The target is a KTSC domain-containing protein from Eubacteriales, possibly just one domain of the full protein. The binder is an antibody Fv.

Target: MNRQPVNSEKIKSVGYDIDARILEVELSSDLVYQYTDVPDLVYQGLLYSPVKDNYYESMFENGPYKRIRIQ

Starting binder: VH: EVQLVESGGGVVQPGRSLRLSCAASGFTFSDHIMHWVRQAPGKGPEWVAVIMPDLGLSHSADSVKGRFTISRDNSFNTLYLQMNSLGPEDTAVYYCARQPLPDRNPDDDETSDFWGQGTLVTVSS VL: QSVLTQPPSVSGAPGQRVTISCTGSSSNIGAGGAVHWYQQLPGRAPKLLIFDNKRRPSGVPDRFSGSKSGTSASLAITGLQTEDEAYYYCQSEDKSLKAYVFGGGTKVTVL

A model of the two together, with the target as the first chain:
Amino acid sequence: MNRQPVNSEKIKSVGYDIDARILEVELSSDLVYQYTDVPDLVYQGLLYSPVKDNYYESMFENGPYKRIRIQ
Amino acid sequence: EVQLVESGGGVVQPGRSLRLSCAASGFTFSDHIMHWVRQAPGKGPEWVAVIMPDLGLSHSADSVKGRFTISRDNSFNTLYLQMNSLGPEDTAVYYCARQPLPDRNPDDDETSDFWGQGTLVTVSS
Amino acid sequence: QSVLTQPPSVSGAPGQRVTISCTGSSSNIGAGGAVHWYQQLPGRAPKLLIFDNKRRPSGVPDRFSGSKSGTSASLAITGLQTEDEAYYYCQSEDKSLKAYVFGGGTKVTVL
């Protein structure tokens, strides 16, 4: 999946497949996760939040979306 | 039409509390990131707090952390700011604002910002 | 003191071009933080003028344009009109402060 860099200490880059509703997150630790059934509005919230690390922690690390480690 | 109407401002003594409300209409309120932004007389805007859609996840500026709490009630399309331990430095016009979203279609009304008219809070002895 | 630095004022005659600088740091604009510009008319709330560095919302004339380079951004107004007399604010995100940050504002005066 193509990813774009983001302004964050925890997150290196993010990508989103709008048709599959899959969010892909590359962390600064180089771990890569995919999250399923992620609405486009939630992805947009991560991309443009001024507090991306807090958003990611709440919505994805501690949130309702299923996670798959792919790297 | 999109409308944001703030209320609850007034003159209060230092150390007191106020609760601001922002009534939203004309858009799907529950889908939007919402902010409180304040502007002291003669100064530029200062961001106060943000609240995310649905789960109510929020974050506040360090200058108000622990004193101010942003919240929302999606059933009544209303945004709130609970302001405790007010000081003179909190004197400002407080705006309710809808965040512009990343624009997949720049002509879409759902991607534009919107600000209310503001409500004045004066903290004075 | 504002996190983003703007000149306090600029001026121009009708029809001229003016530019407003917005200087940030490596924790905001320099880290890839998007820059937004707001116009504030006297007695009014700020209104978004430029979104995501250079994009114009519907209804904003093409004589307003934005750019970003390094740790700085710039707003240009060409064909200056009397209705453009206002305060202009830049805004970005700062990853160290975990906050939206604004410039202190620039008053544009139309001579």
């Amino acid at each position: 999946m193509n990813r774009q860099p983001v302004n964050s200490e925890k997150i290196k880059s993010v990508g989103y497949d709008i048709d599959a509703r899959i969010l892909e997150v590359e962390l600064s630790s180089d771990l890569v996760y995919q999250y399923t059934d992620v609405p486009d509005l939630v992805y947009q919230g991560l991309l443009y939040s001024p507090v991306k690390d807090n958003y990611y922690e709440s919505m994805f690390e501690n949130g309702p979306y299923k996670r798959i480690r792919i790297q | 039409e999109v409308q944001l109407v703030e209320s609850g401002g007034g003159v209060v003594q230092p150390g007191r509390s106020l609760r601001l409300s922002c009534a939203a209409s004309g858009f799907t309120f529950s889908d939007h990131i919402m902010h409180w932004v304040r502007q002291a007389p003669g100064k530029g805007p200062e961001w106060v707090a943000v609240i995310m859609p649905d789960l109510g996840l929020s974050h506040s500026a360090d200058s108000v952390k622990g004193r101010f709490t942003i919240s929302r009630d999606n059933s009544f399309n209303t945004l709130y700011l609970q302001m405790n331990s007010l000081g003179p430095e909190d004197t400002a016009v407080y705006y309710c604002a809808r965040q512009p979203l990343p624009d997949r279609n720049p002509d879409d009304d759902e991607t534009s910002d919107f600000w209310g008219q503001g409500t004045l809070v004066t903290v004075s002895s | 003191q504002s996190v983003l630095t703007q000149p306090p004022s600029v001026s121009g005659a009708p029809g001229q071009r003016v530019t407003i600088s917005c200087t940030g740091s490596s924790s905001n604009i320099g880290a890839g933080g998007a820059v937004h510009w707001y116009q504030q008319l006297p007695g009014r709330a700020p209104k978004l003028l430029i979104f995501d560095n250079k994009r114009r919302p519907s209804g904003v004339p093409d004589r307003f344009s934005g750019s970003k380079s390094g740790t700085s951004a710039s707003l240009a107004i060409t064909g200056l009109q009397t209705e453009d007399e206002a305060y202009y604010y830049c805004q970005s995100e700062d990853k160290s402060l975990k906050a939206y940050v604004f410039g202190g504002g620039t008053k544009v005066t139309v001579l």

The site centres on the target's helix from D40 to Y48 and the loop after it, flanked by K52, Y55 and M59 and by a loop around N7. Binder residues carry H: or L: for the heavy or light chain, each numbered sequentially, while target residues have no prefix.

All structures and binding outcomes here come from computation, not measurement. Each variant is built on and compared with the reference, the best design so far.

## Variant 1: H:P100R/H:L101R

If the binder is given H:P100R/H:L101R in CDR-H3, it is predicted to bind better. H:P100 has no steady contact, whereas H:R100 hydrogen-bonds to Y48 through both backbone and side chain. H:R101 trades leucine's packing on L41 for a salt bridge with D40 and a backbone hydrogen bond to Y48. These polar links plausibly explain the gain, which belongs to the pair. Both mutations enter the reference.

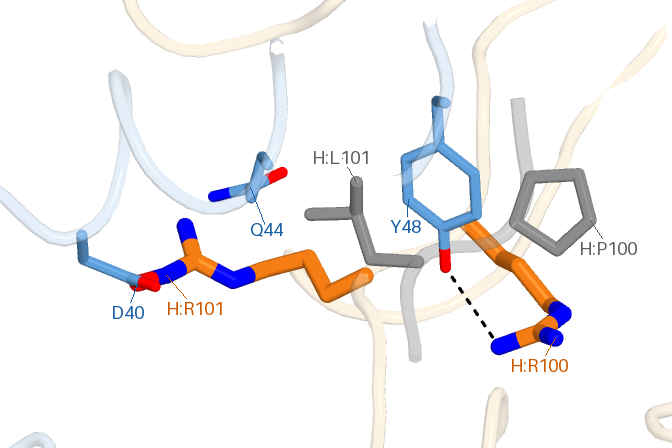
H:P100R/H:L101R near D40, Q44 and Y48, with the old binder laid onto the new pose, old side chains gray, new ones orange and target residues blue. These views use one predicted model apiece and draw its polar contacts as dashes; the description keeps to bonds found in a majority of the models.

## Variant 2: L:G33R

L:G33R, in CDR-L1, is predicted to weaken affinity sharply. The glycine only grazes N7, and with arginine no reliable pose emerges. There may be little room here for a long side chain.

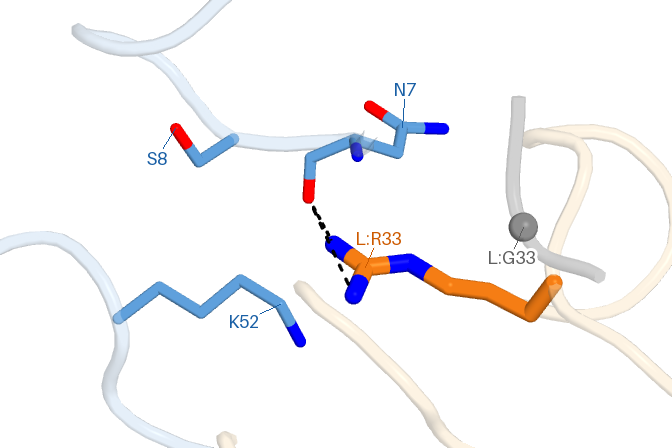
L:G33R near N7, S8 and K52.

## Variant 3: H:Q99E

With H:Q99E, the binder likely ranks far below the reference. H:Q99 in CDR-H3 rests against Y48, but the glutamate variant cannot be placed with confidence. The two side chains have similar shapes, so the added charge is the natural suspect.

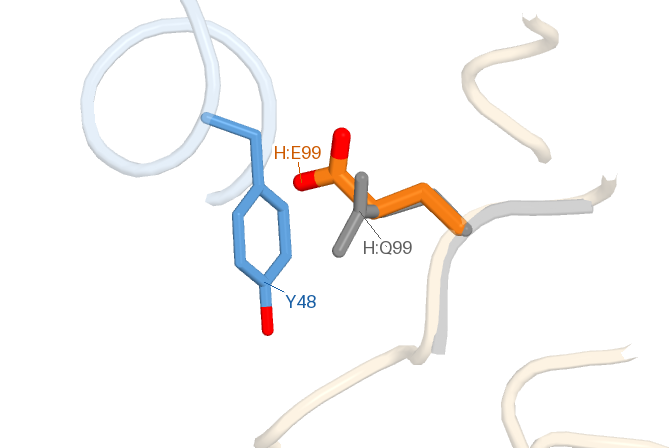
H:Q99E beside Y48, with the variant laid onto the earlier design's pose.

## Variant 4: L:G33Y

Given L:G33Y, the binder is expected to bind much worse. Glycine's faint contact with N7 again gives way to an uncertain pose. Since tyrosine is neutral, bulk or lost backbone freedom explains both substitutions better than charge does.

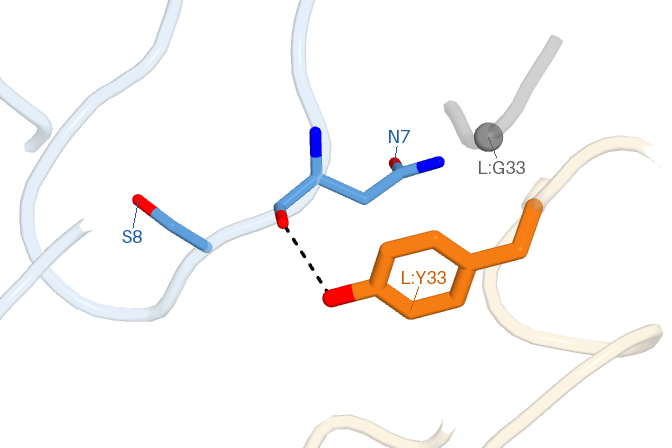
L:G33Y near N7 and S8.

## Variant 5: L:Y100W

L:Y100W, in CDR-L3, lowers predicted affinity. Tyrosine packs on P50 and hydrogen-bonds to the Y48 backbone, while tryptophan keeps only the packing. H:I33 also loses Q44 and Y48, and H:W47 loses P50, although other heavy-chain contacts form. The larger ring may displace its neighbours.

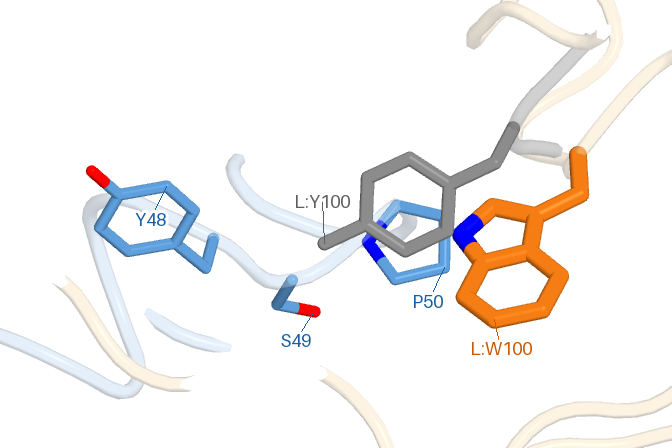
L:Y100W near Y48, S49 and P50.

## Variant 6: H:R101M/L:K95N

With H:R101M/L:K95N, the expected rank falls far below the reference. Methionine lies against Q44 but lacks arginine's bonds to D40 and Y48. In CDR-L3, L:K95 runs along N7, S8 and E9, forming a salt bridge with E9, whereas the shorter asparagine reaches only N7. Each mutation removes a charge pair, so either could be responsible.

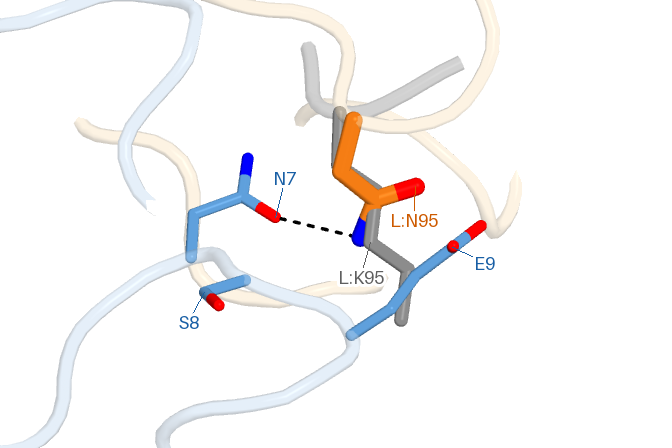
L:K95N near N7, S8 and E9.

## Variant 7: H:S30T/H:R101L

If given H:S30T/H:R101L, the binder is predicted to bind far worse. In CDR-H1, position 30 merely loses a marginal contact with L41. H:L101 packs on L41 and Q44 in place of arginine's bonds to D40 and Y48, and H:I33 comes away from the helix. Losing arginine is the likelier cause, though it is not tested alone.

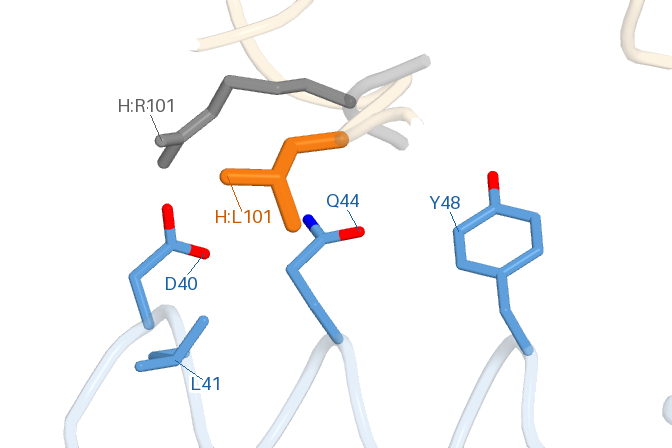
H:R101L near D40, L41, Q44 and Y48.

## Variant 8: H:P53G

H:P53G, in CDR-H2, improves predicted affinity. Proline packs on L41 and glycine hardly reaches it, so the contacts do not explain the gain. A more flexible loop may settle more comfortably. The mutation joins the reference.

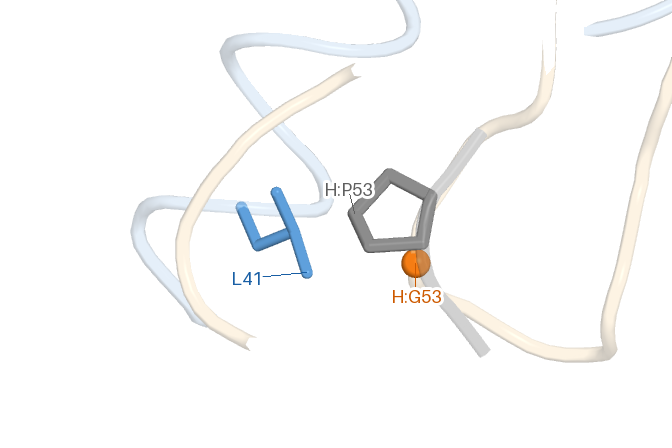
H:P53G beside L41.

## Variant 9: L:Y100N

With L:Y100N, the binder likely ranks alongside the reference, which is retained. Asparagine gives up the hydrogen bond to Y48 and most of the packing on P50. Those contacts appear dispensable, which points to size as tryptophan's problem.

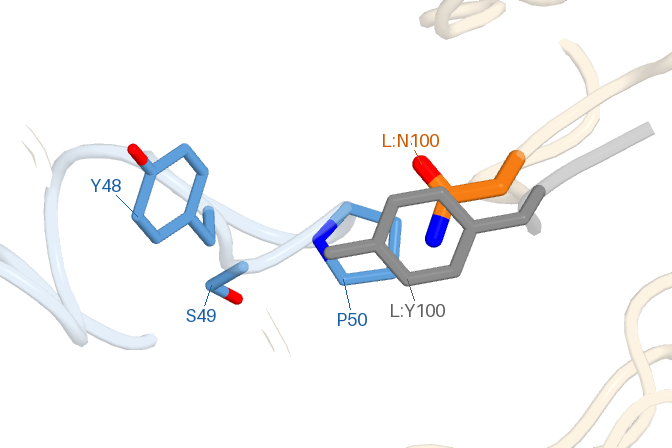
L:Y100N near Y48, S49 and P50.

## Variant 10: H:D103L

Given H:D103L in CDR-H3, the binder is expected to bind better. Aspartate hydrogen-bonds to Q4 and Y43, while leucine has no lasting contact. However, neighbouring H:R104 gains a salt bridge with D40, perhaps because removing a nearby negative charge frees it to do so. This mutation is carried forward.

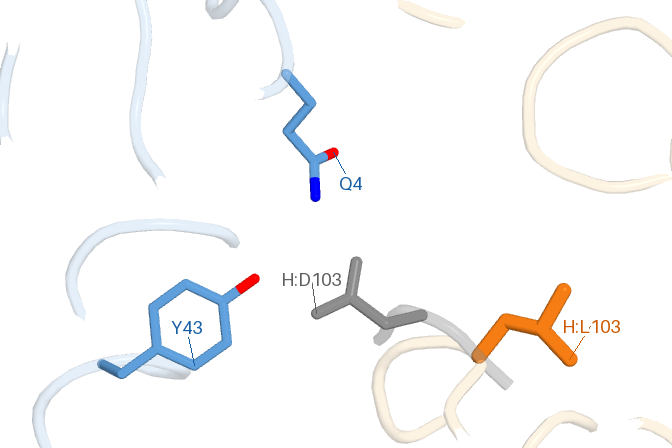
H:D103L near Q4 and Y43.

## Variant 11: H:Q99R

H:Q99R is predicted to weaken affinity greatly. Arginine packs on Y48 just as glutamine does, but H:D54 loses its contacts with V42 and Y55. Taken with the glutamate result, this suggests that the position tolerates neither charge.

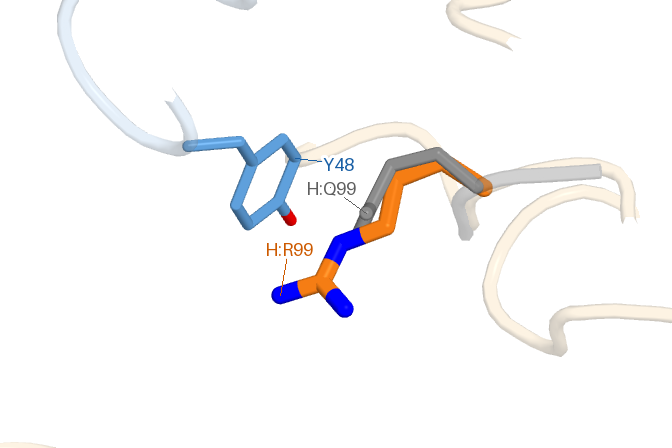
H:Q99R beside Y48.

## Variant 12: L:Y100M

With L:Y100M, the expected rank is about level with the reference, so tyrosine stays. Methionine loses the bond to Y48 and only brushes P50. As with asparagine, an aromatic ring seems unnecessary.

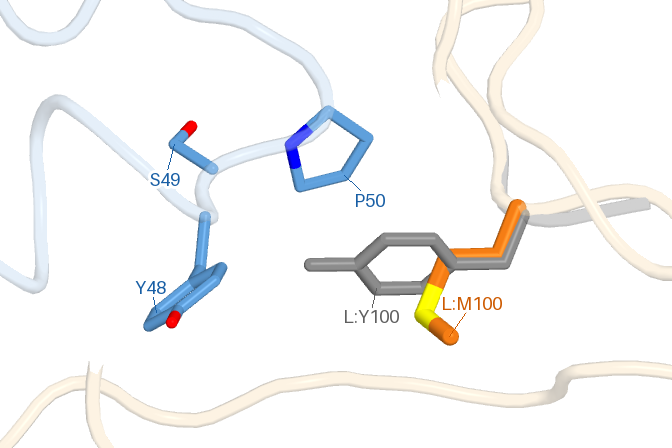
L:Y100M near Y48, S49 and P50.

## Variant 13: L:A31G/L:G32A

If the binder is given L:A31G/L:G32A, it is predicted to bind better. The pair shifts a methyl group one place along CDR-L1. Both positions remain in slight contact with the N7 loop, and L:A32 now also skims P5 and V6. Such small changes, alongside H:D54 losing V42 and Y55, offer no clear explanation. Both mutations enter the reference.

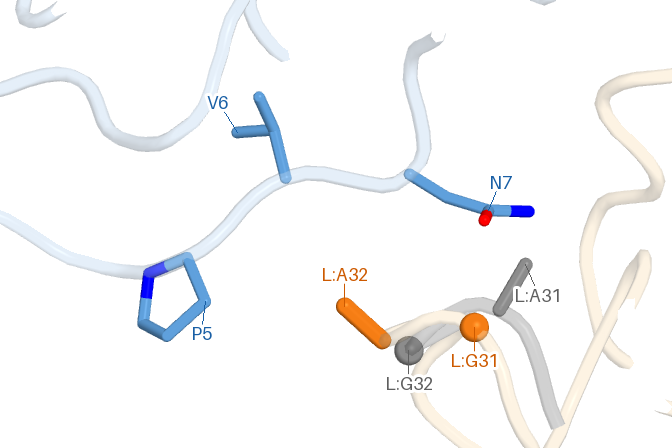
L:A31G/L:G32A near P5, V6 and N7.

## Variant 14: L:S27G

L:S27G, in CDR-L1, leaves predicted affinity about as it is. The hydrogen bond to N7 comes from the backbone, so glycine preserves it. L:A32 settles closer to P5, V6 and N7 without evident benefit, and serine stays.

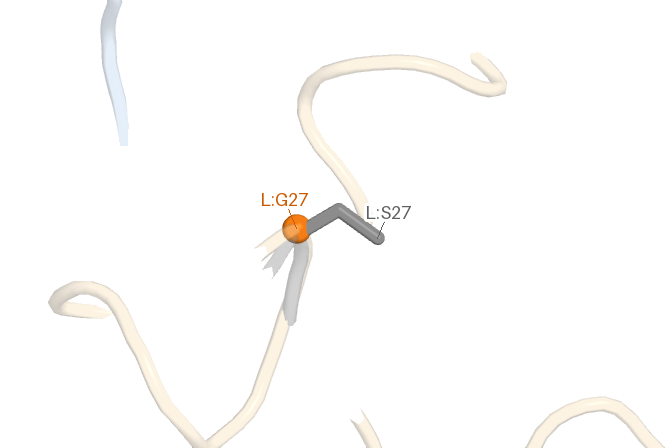
L:S27G, with no target residue close enough to be drawn.

## Variant 15: L:E93R

With L:E93R in CDR-L3, the binder likely ranks far below the reference. Glutamate engages N7 and forms a salt bridge with K52. Arginine keeps N7 and adds hydrogen bonds to the target backbone, but places a positive charge beside K52. Turning attraction into repulsion probably outweighs the added contacts.

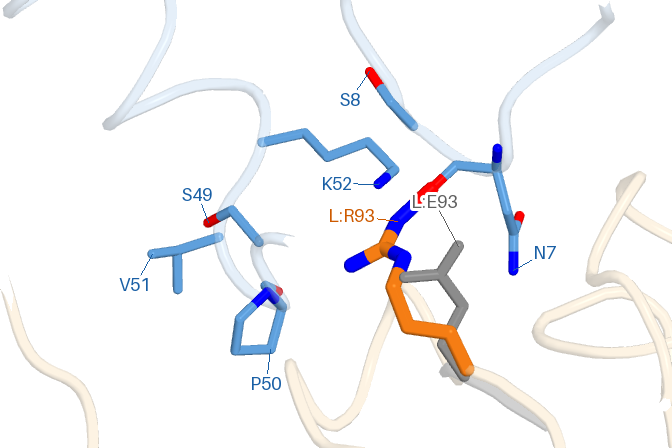
L:E93R near N7, P50, V51 and K52.

## Variant 16: L:G31Y/L:Y100G

Given L:G31Y/L:Y100G, the binder is expected to bind much worse. L:Y31 packs on N7, which glycine only grazes, while L:G100 gives up the Y48 bond and most contact with P50. H:I33 loses its packing on Y48, and H:R100 a hydrogen bond to it. Crowding in CDR-L1 is plausible, but glycine may also be too small or flexible at position 100.

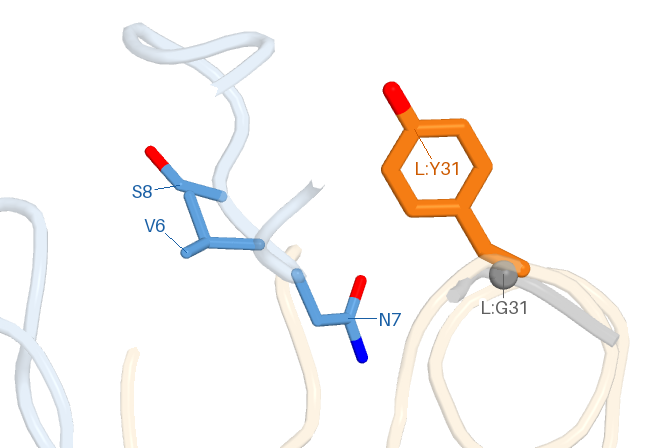
L:G31Y near V6, N7 and S8.

## Variant 17: H:I33G/H:R101L

H:I33G/H:R101L reduces predicted affinity. In CDR-H1, H:I33 packs on Q44 and Y48, a surface that glycine cannot cover. H:L101 loses arginine's backbone hydrogen bond to Y48, and H:R100 loses a bond there too. Both mutations appear to loosen the hold on the helix, and their effects cannot be separated.

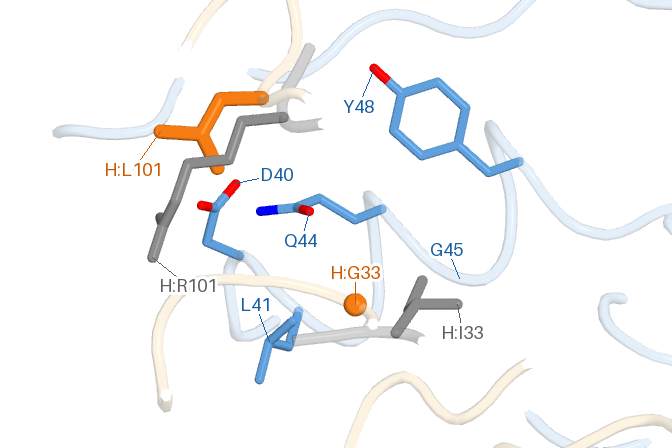
H:I33G/H:R101L near D40, L41, Q44 and Y48.

## Variant 18: L:G33L/L:K98L

With L:G33L/L:K98L, the binder likely ranks below the reference. L:L98 in CDR-L3 packs on V51, as lysine does. L:L33 packs against N7, while L:E93 loses its packing and backbone bond there. This fits the idea of crowding at position 33, though the lost lysine may contribute.

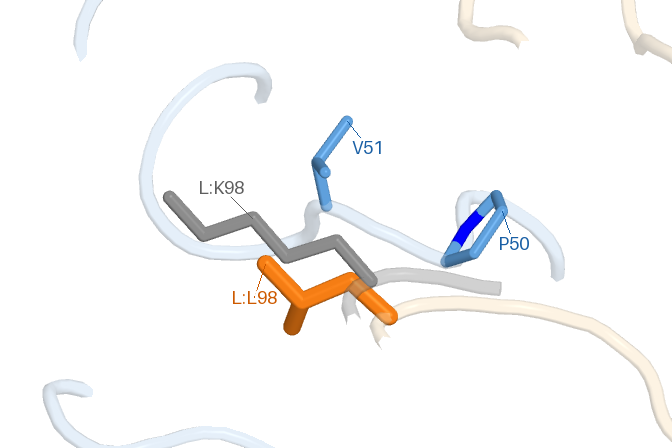
L:K98L near P50 and V51.

## What the target wants

The best design is variant 13, which carries H:P53G/H:P100R/H:L101R/H:D103L/L:A31G/L:G32A. It has a confidently modelled interface and is predicted to bind far better than the starting binder.

Final binder: VH: EVQLVESGGGVVQPGRSLRLSCAASGFTFSDHIMHWVRQAPGKGPEWVAVIMGDLGLSHSADSVKGRFTISRDNSFNTLYLQMNSLGPEDTAVYYCARQRRPLRNPDDDETSDFWGQGTLVTVSS VL: QSVLTQPPSVSGAPGQRVTISCTGSSSNIGGAGAVHWYQQLPGRAPKLLIFDNKRRPSGVPDRFSGSKSGTSASLAITGLQTEDEAYYYCQSEDKSLKAYVFGGGTKVTVL

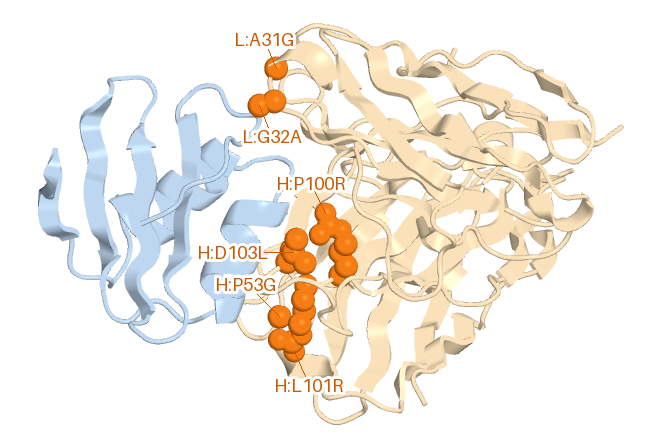
The whole final complex, with the target pale blue, the binder pale orange and side chains that differ from the start as orange spheres.

The predictions favor a firm hold on Y48, with hydrogen bonds from H:R100 and H:R101 and packing from H:I33, H:P102 and a neutral H:Q99. Hydrophobic residues cover the adjoining surface: H:W47 and H:V50 on P50, and H:M52, H:L55 and H:L57 around Y55 and M59. At the edges, the predictions favor complementary charges, with H:R104 facing D40, L:E93 facing K52 and L:K95 near E9.

They also favor glycine at H:53, leucine over aspartate at H:103, and small residues at L:31 to L:33 beside N7. L:100 accepts tyrosine, asparagine or methionine. The changes to avoid are a charge at H:99, a positive residue at L:93, bulk at L:33 and tryptophan at L:100. Replacing H:R101 also looks unwise, although every such variant carries a second mutation.